Researcher: Which surface of pear profilin, an actin-binding protein, does this nanobody cover?

Target: SWQAYVDDHLMCDIDGHHLTAAAILGHDGSVWAQSSTFPKFKPEEITAIMKDFDEPGSLAPTGLHLGGTKYMVIQGEGGAVIRGKKGSGGVTVKKTSQALVFGIYEEPLTPGQCNMIVERLGDYLIDQGL

Starting nanobody: DVQLVESGGGSVQAGGSLRLSCAASGKTSRIRTMGWFRQAPGKEREGVAAGNIGSDFTYYADSVKGRFTVSLDNAENTVYLQMNSLKPEDTALYYCAAFLYPAFKRFSERFVDYWGQGTQVTVSS

Backbone model:
């Protein structure tokens, strides 16, 4: 099930810690699965994220908004990965052919650990044609 | 922390049958997909058959459909490959493989988390 991807492979243990929240959404913002901690988001937040994937850089002036939280957009991979930072935490969004994979972290998890977890799953889904 | 041990390989005449088994031991609770790859001399390793833990999903390579059957024993953390109507082209080193992700459409070597040592299957004409 999609929930197993979130529970077992995004919210997995990493040296005694885990992501704060995670989700797999369709490109239209529909929820395929999410952790119980994933913030309630607005449809326009997902639309804006998808616009940045289509037109890289569109979020940089205004930030990435998710669940009312604003993240400073940092260097990503245009069309594939958007990374955001807020204080000691952040977010990684990986786009696949059909989905968006989200990971939200706080210290002691590092941005690199979040990126690795989110992007590995995203790459696997791409391999599966998703 | 996961070990995969294959058994059941050997030599058989064309038209014959063999049954491979692969037992997983160690930290097996995270395994979601188990299955088989094979590598014939001079060829790239290819996925043969796979199944997911806790679902009815199965994958078969086109070359083995209708002849091979994969099955899983969740209680024993064991995957089996029943190989019927064997052909000389099936001669290969067969590897057990395990994924931490459930499969949907493909059984791709790139994402294998654990490999067995391989067991030889030889089919003489």
């Amino acid at each position: 099930s999609w929930q197993a991807y979130v529970d077992d492979h995004l919210m997995c243990d990493i040296d005694g810690h885990h992501l704060t929240a995670a989700a797999i959404l369709g490109h239209d913002g529909s929820v395929w699965a999410q952790s119980s901690t994933f913030p309630k988001f607005k449809p326009e937040e997902i639309t804006a994220i998808m616009k940045d994937f289509d037109e890289p850089g569109s979020l940089a002036p205004t930030g990435l908004h998710l669940g009312g939280t604003k993240y400073m957009v940092i260097q990503g991979e245009g069309g594939a990965v958007i990374r955001g930072k807020k204080g000691s935490g952040g977010v990684t969004v990986k786009k696949t052919s059909q989905a968006l994979v989200f990971g939200i972290y706080e210290e002691p998890l590092t941005p690199g650990q979040c990126n690795m977890i989110v992007e590995r799953l995203g790459d696997y889904l791409i391999d599966q044609g998703l | 922390d996961v070990q995969l041990v294959e058994s059941g390989g050997g030599s058989v005449q064309a038209g014959g049958s063999l049954r491979l088994s692969c037992a997983a031991s160690g930290k097996t609770s995270r395994i979601r997909t188990m299955g088989w790859f094979r590598q014939a001399p001079g060829k790239e390793r290819e996925g043969v058959a796979a199944g997911n833990i806790g679902s009815d999903f199965t994958y078969y390579a086109d070359s083995v459909k209708g002849r091979f059957t994969v099955s899983l024993d969740n209680a024993e953390n064991t995957v089996y490959l029943q190989m019927n109507s064997l052909k000389p082209e099936d001669t290969a080193l067969y590897y057990c493989a395990a994924f931490l992700y459930p499969a949907f459409k493909r059984f791709s070597e790139r994402f294998v988390d654990y490999w067995g040592q391989g067991t030889q299957v030889t089919v003489s004409s």

Modeller: Mainly helices near the two ends of the target: one stretch carries W2, Y5, D8 and H9, the other runs from R120 to Q128, with L130 just beyond. The binder contacts them through CDR3, plus R32 in CDR1. Numbering is sequential along each chain. All structures and binding effects here are computed, not measured.

Researcher: Is the F99Y/R110Y variant a stronger binder than the start?

Modeller: No, it is predicted to be weaker. Binder F99 lay against target Y124, and R110 formed a salt bridge with target D123. Tyrosine cannot replace that charge, which may matter, but the variant has no reliable pose to inspect.

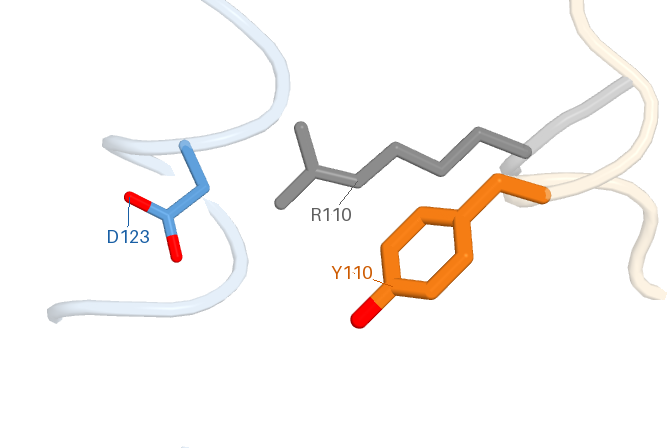
R110Y beside target D123, with the old side chain gray, the new orange and target residues blue. The close-ups each come from a single predicted structure, whose polar contacts are dashed; the text goes by what most predictions agree on, which may be fewer bonds.

Researcher: If P102A/A103L were made, would binding suffer?

Modeller: No, predicted binding improves, and this becomes the working design. Binder A102 loses proline's packing on target Y5 but keeps the backbone hydrogen bonds to Y5 and Y124. Position 103 only grazes target Y124 and Q128, before and after. The contacts don't explain the gain.

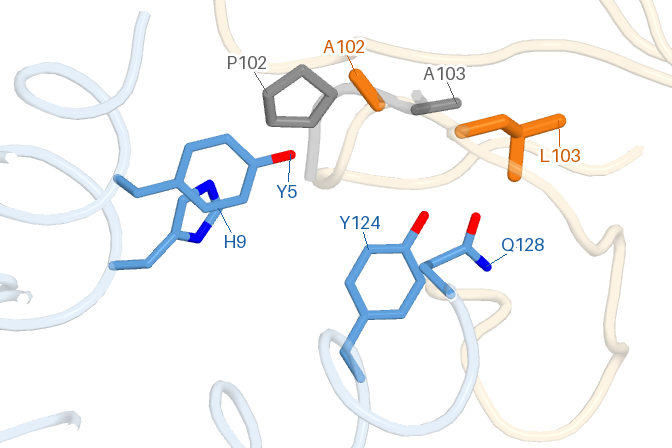
P102A/A103L with target Y5, H9, Y124 and Q128.

Researcher: Should I expect L103I/F104I to boost binding?

Modeller: Yes, a boost is predicted, and both edits carry forward. Binder 103 stays peripheral. I104 keeps the backbone bond to target Q128 and packing on Q128 and L130, but gives up phenylalanine's contacts with W2 and Y5. Binder K105 also stops packing on Q128. Since contacts shrink, the β-branched side chains may help by shaping the loop.

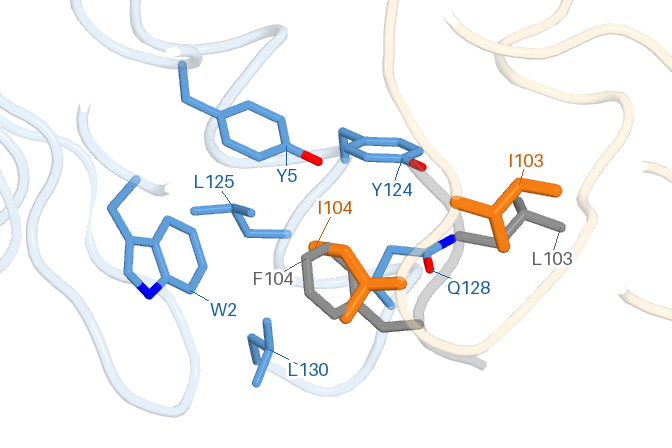
L103I/F104I with target W2, Y5, Y124, L125, Q128 and L130.

Researcher: Does L100W/K105G bind more strongly than the working design?

Modeller: No, it is predicted to be far weaker. The backbone bonds from binder 100 to target H9 and from 105 to Q128 survive, and new contacts appear, including binder I104 on target Y5. Tryptophan's bulk or glycine's flexibility could be costly, though the contacts don't show it.

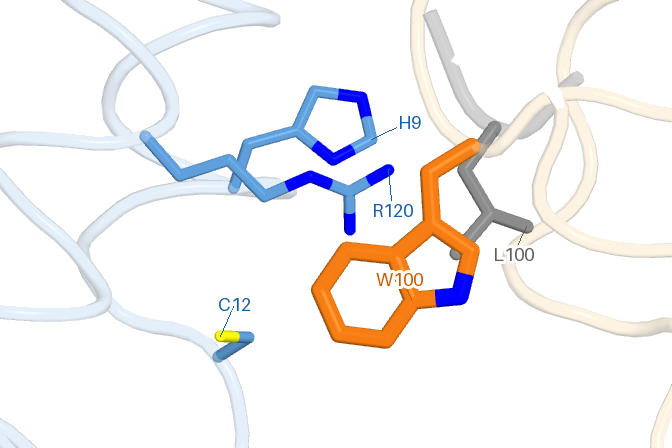
L100W with target H9, C12 and R120.

Researcher: Would binding suffer with I104F/R106E?

Modeller: Yes, badly in the prediction, with no dependable pose. Binder I104 and R106 both bonded to target Q128, and R106 also to D127's backbone. Earlier designs accommodated F104, so I suspect the glutamate, a negative charge near acidic D127.

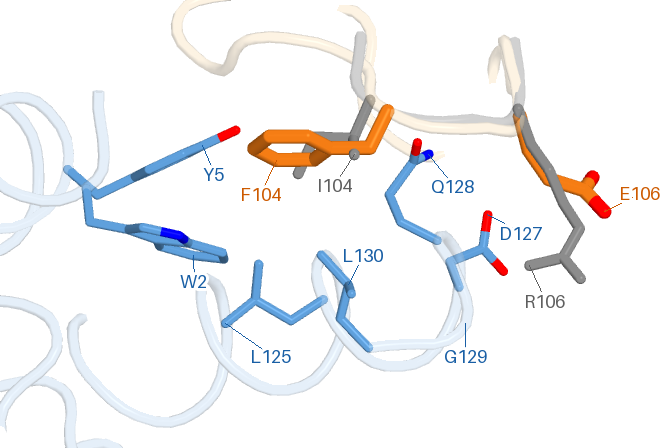
I104F/R106E with target W2, Y5, L125 and D127 through L130.

Researcher: Should I expect a boost from A102S/D113V?

Modeller: No, expect a decline. Binder S102 retains the backbone bonds to target Y5 and Y124, while V113 loses aspartate's salt bridge with target R120. That loss is a plausible cause, although serine's added polarity could contribute.

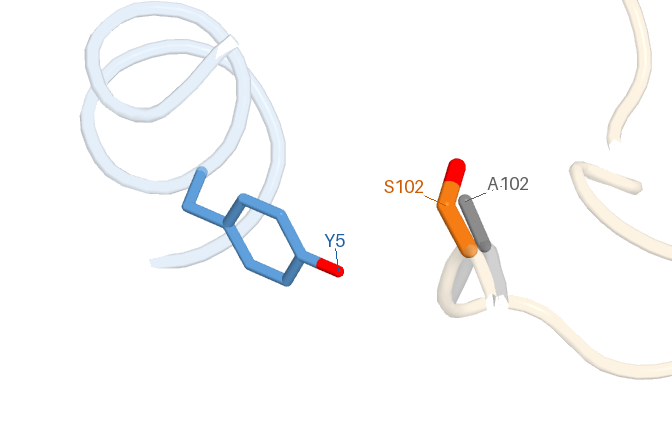
A102S beside target Y5.

Researcher: Is R30I/I103V a stronger binder?

Modeller: No, it is computed to be much weaker. In the working design, binder R30 in CDR1 hydrogen-bonds to target D8's backbone, which isoleucine's side chain cannot do. V103, like I103, only brushes target Y124 and Q128. The lost bond is the visible difference, but neither edit is isolated.

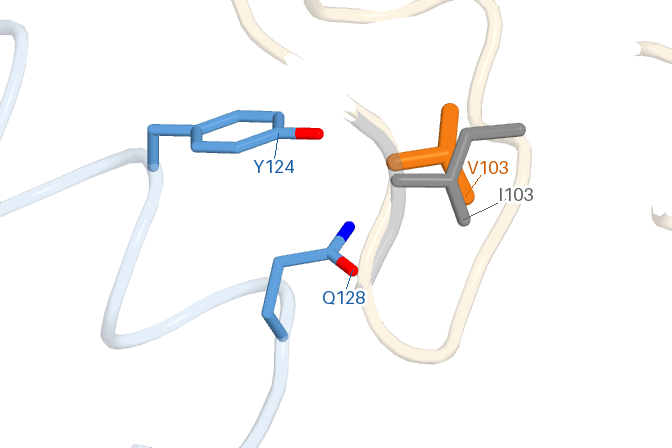
I103V with target Y124 and Q128.

Researcher: If R30A/Y101R/R106N were made, would binding suffer?

Modeller: Yes, predicted binding suffers. Binder Y101 nestled among target Y5, H9, R120, L121 and Y124. Arginine packs only on H9 and Y124 and brings positive charge near R120, which probably repels it. The binder's R30 bond and D113 salt bridge also go, while N106 preserves the bonds to target D127 and Q128.

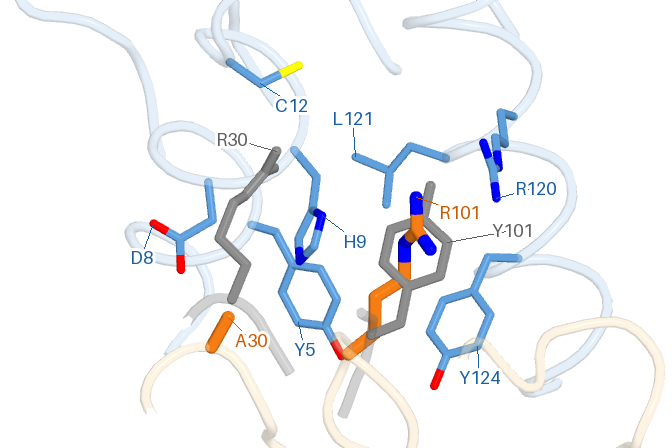
Y101R and R30A with target Y5, D8, H9, C12, R120, L121 and Y124.

Researcher: Should I expect Y101V/I103K to help?

Modeller: No, expect a steep decline, with no trustworthy pose. Valine is probably too short to fill the space that binder Y101 occupies between the target helices. Lysine adds charge at the edge, near target Y124 and Q128, with unknown effect.

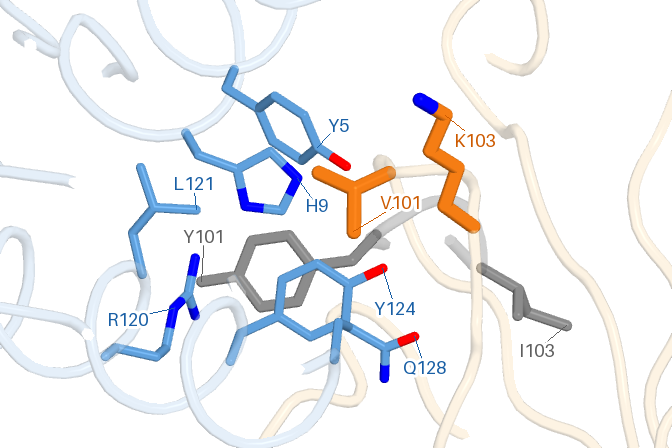
Y101V/I103K with target Y5, H9, R120, L121, Y124 and Q128.

Researcher: Is R30L/F111R stronger than the working design?

Modeller: No, it is predicted to be far weaker and finds no convincing pose. Binder F111 lay along target R120, D123, Y124 and D127. Despite the nearby aspartates, arginine may be a poor substitute for that flat ring. Leucine also cannot make R30's bond to target D8.

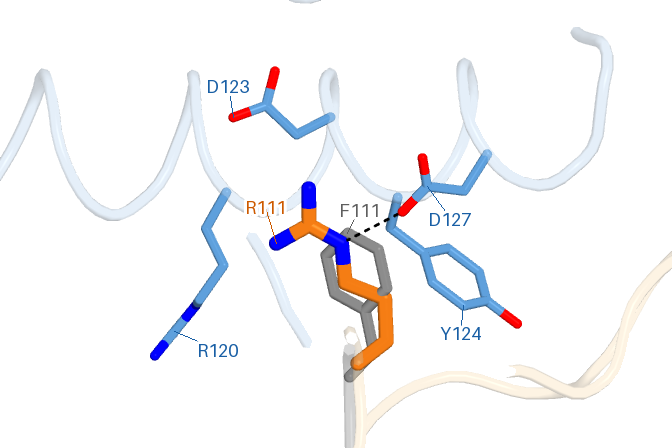
F111R with target R120, D123, Y124 and D127.

Researcher: Would I104W/R110T hurt binding?

Modeller: Yes, the predicted loss is large, and the pose is uncertain. Binder R110 hardly reaches target D123 in the working design, whereas I104 sits against Q128 and L130. That suggests tryptophan is too large there, though threonine may share the blame.

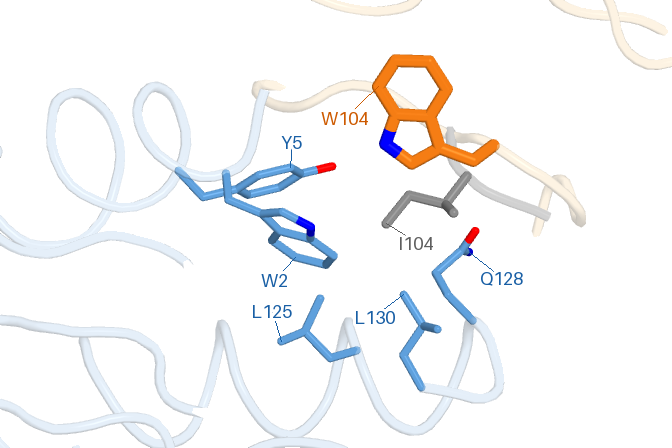
I104W, overlaid on the earlier design's pose, with target W2, Y5, L125, Q128 and L130.

Researcher: Should I expect Y101F/I104R to boost binding?

Modeller: No, a decline is predicted. Binder F101 keeps tyrosine's packing except on target R120. R104 keeps its backbone bond to Q128 and touches L130, but no longer packs on Q128. Binder K105 and R106 gain packing on target Q128 and D127, respectively. A charge beside greasy L130 may outweigh those gains.

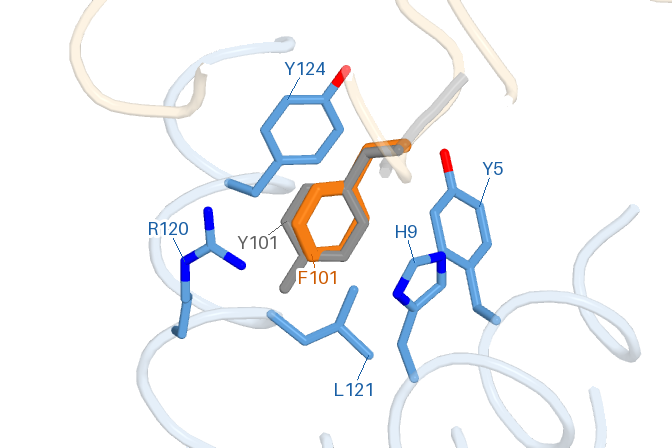
Y101F with target Y5, H9, R120, L121 and Y124.

Researcher: Is Y101F/S108K a stronger binder?

Modeller: No, it is modelled as weaker. Binder F101 keeps all of tyrosine's packing partners, and K108, like serine, scarcely meets target D127, so no salt bridge forms. The contacts leave this decline unexplained.

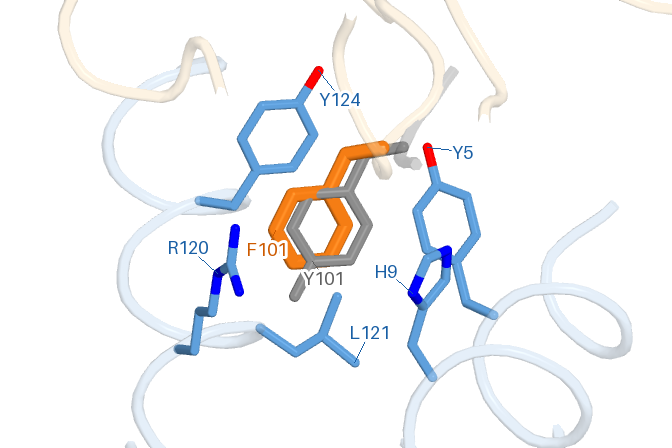
Y101F among target Y5, H9, R120, L121 and Y124.

Researcher: If L100R/I103V/F111G were made, would binding suffer?

Modeller: Yes, severely in the prediction, and no reliable pose emerges. Glycine removes the binder ring covering target Y124 and its neighbors, probably a major cost. Arginine adds charge where binder L100 bonded to target H9, and valine trims peripheral 103.

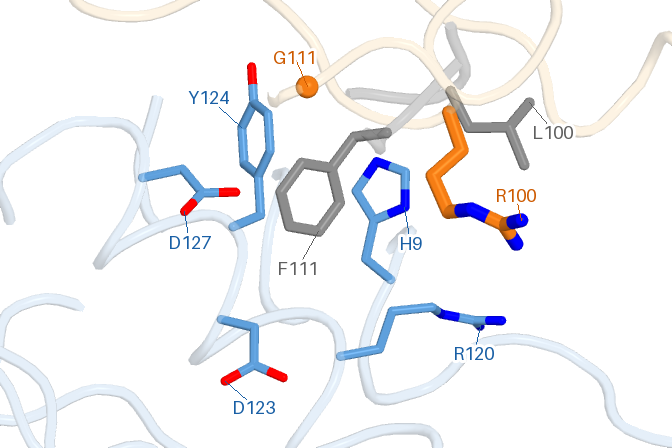
F111G and L100R with target H9, R120, D123, Y124 and D127.

Researcher: Should I expect a gain from R30W/L100Y?

Modeller: No, expect a decline. Binder Y100 keeps the backbone bond to target H9 and adds packing there, and I104 picks up target Y5. But W30 loses the bond to target D8, which the extra packing perhaps fails to offset.

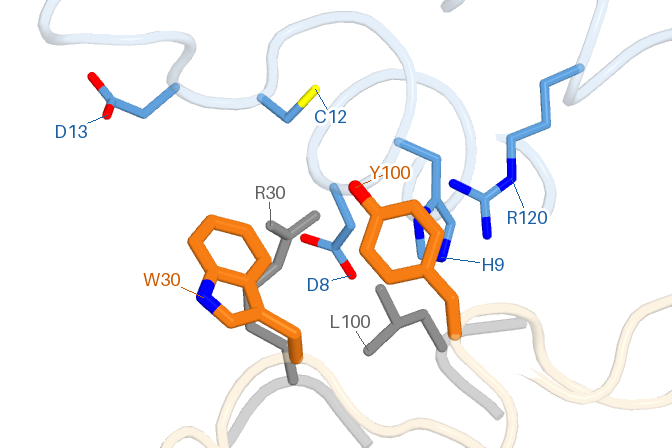
L100Y and R30W with target D8, H9, C12, D13 and R120.

Researcher: Is R30W/I104V/S108D a stronger binder?

Modeller: No, it is predicted to be much weaker, without a credible pose. Each binder edit could cost something: W30 removes arginine's bonding group, V104 offers target Q128 and L130 less surface, and D108 puts like charge near target D127.

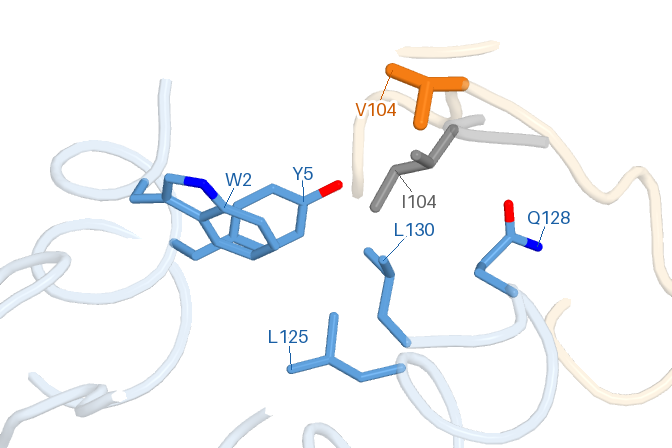
I104V, overlaid on the earlier design's pose, with target W2, Y5, L125, Q128 and L130.

Researcher: Would binding suffer with T28I/F99G/Y101F?

Modeller: No, predicted binding improves, and this is the new working design. Binder 28 and 99 make no lasting target contact before or after, and F101 keeps tyrosine's partners. Binder I104 gains packing on target Y5, and S108 a hydrogen bond to D127. Glycine may let the loop settle differently. Y101F also appeared in two weaker variants, so it cannot take the credit alone.

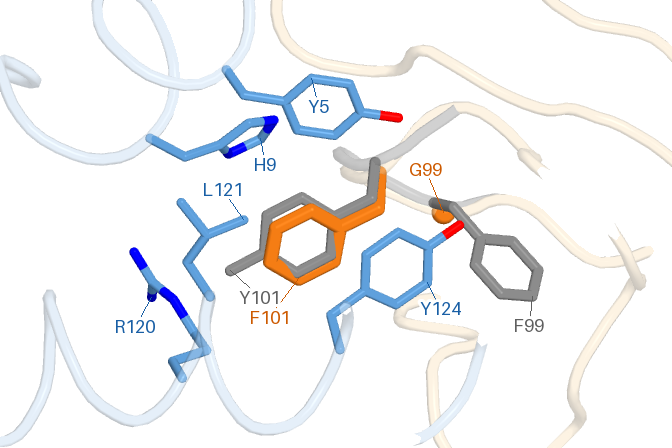
Y101F and F99G with target Y5, H9, R120, L121 and Y124.

Researcher: Should I expect R30Q/A102L to boost binding?

Modeller: No, expect a sharp decline. Binder R30 now has no persistent target contact, nor does glutamine. L102 keeps the backbone bonds to target Y5 and Y124 and adds packing on Y5. Leucine may crowd that spot, but the contacts don't establish it.

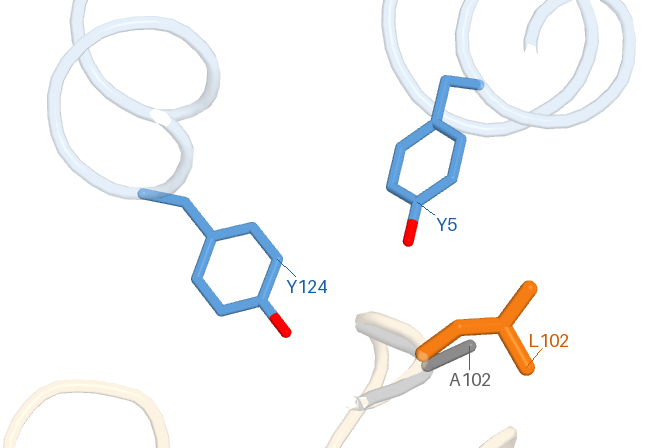
A102L with target Y5 and Y124.

Researcher: Which design comes out best overall?

Modeller: The one carrying T28I/F99G/Y101F/P102A/A103I/F104I. It is predicted to bind far better than the start, with moderate confidence in its interface.

Final nanobody: DVQLVESGGGSVQAGGSLRLSCAASGKISRIRTMGWFRQAPGKEREGVAAGNIGSDFTYYADSVKGRFTVSLDNAENTVYLQMNSLKPEDTALYYCAAGLFAIIKRFSERFVDYWGQGTQVTVSS

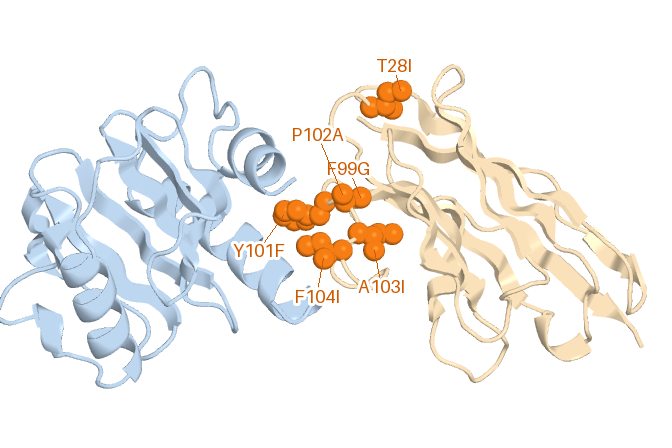
The final complex, target pale blue and binder pale orange, with side chains changed from the start as orange spheres.

Researcher: What does this target want from a binder?

Modeller: The predictions favor an aromatic ring at binder 101, among target Y5, H9, R120, L121 and Y124, and phenylalanine at 111, over D123, Y124 and D127. They favor small alanine at 102 and medium-sized, hydrophobic isoleucine at 104, against target W2, Y5, Q128 and L130. The binder's backbone matters too, bonding from 100 to target H9, from 102 to Y5 and Y124, and from 104 through 106 to Q128. Around that core, binder R32, R106 and R110 pair with target D8, D127 and D123, and S108 bonds to D127.

The predictions disfavor variants that strip the rings from binder 101 or 111, put bulk at 100 or 102, put tryptophan or charge at 104, place acids near target D127, or replace binder R30. Because the edits all came in combination, each preference is an inference, and extra contacts alone do not guarantee better predicted binding.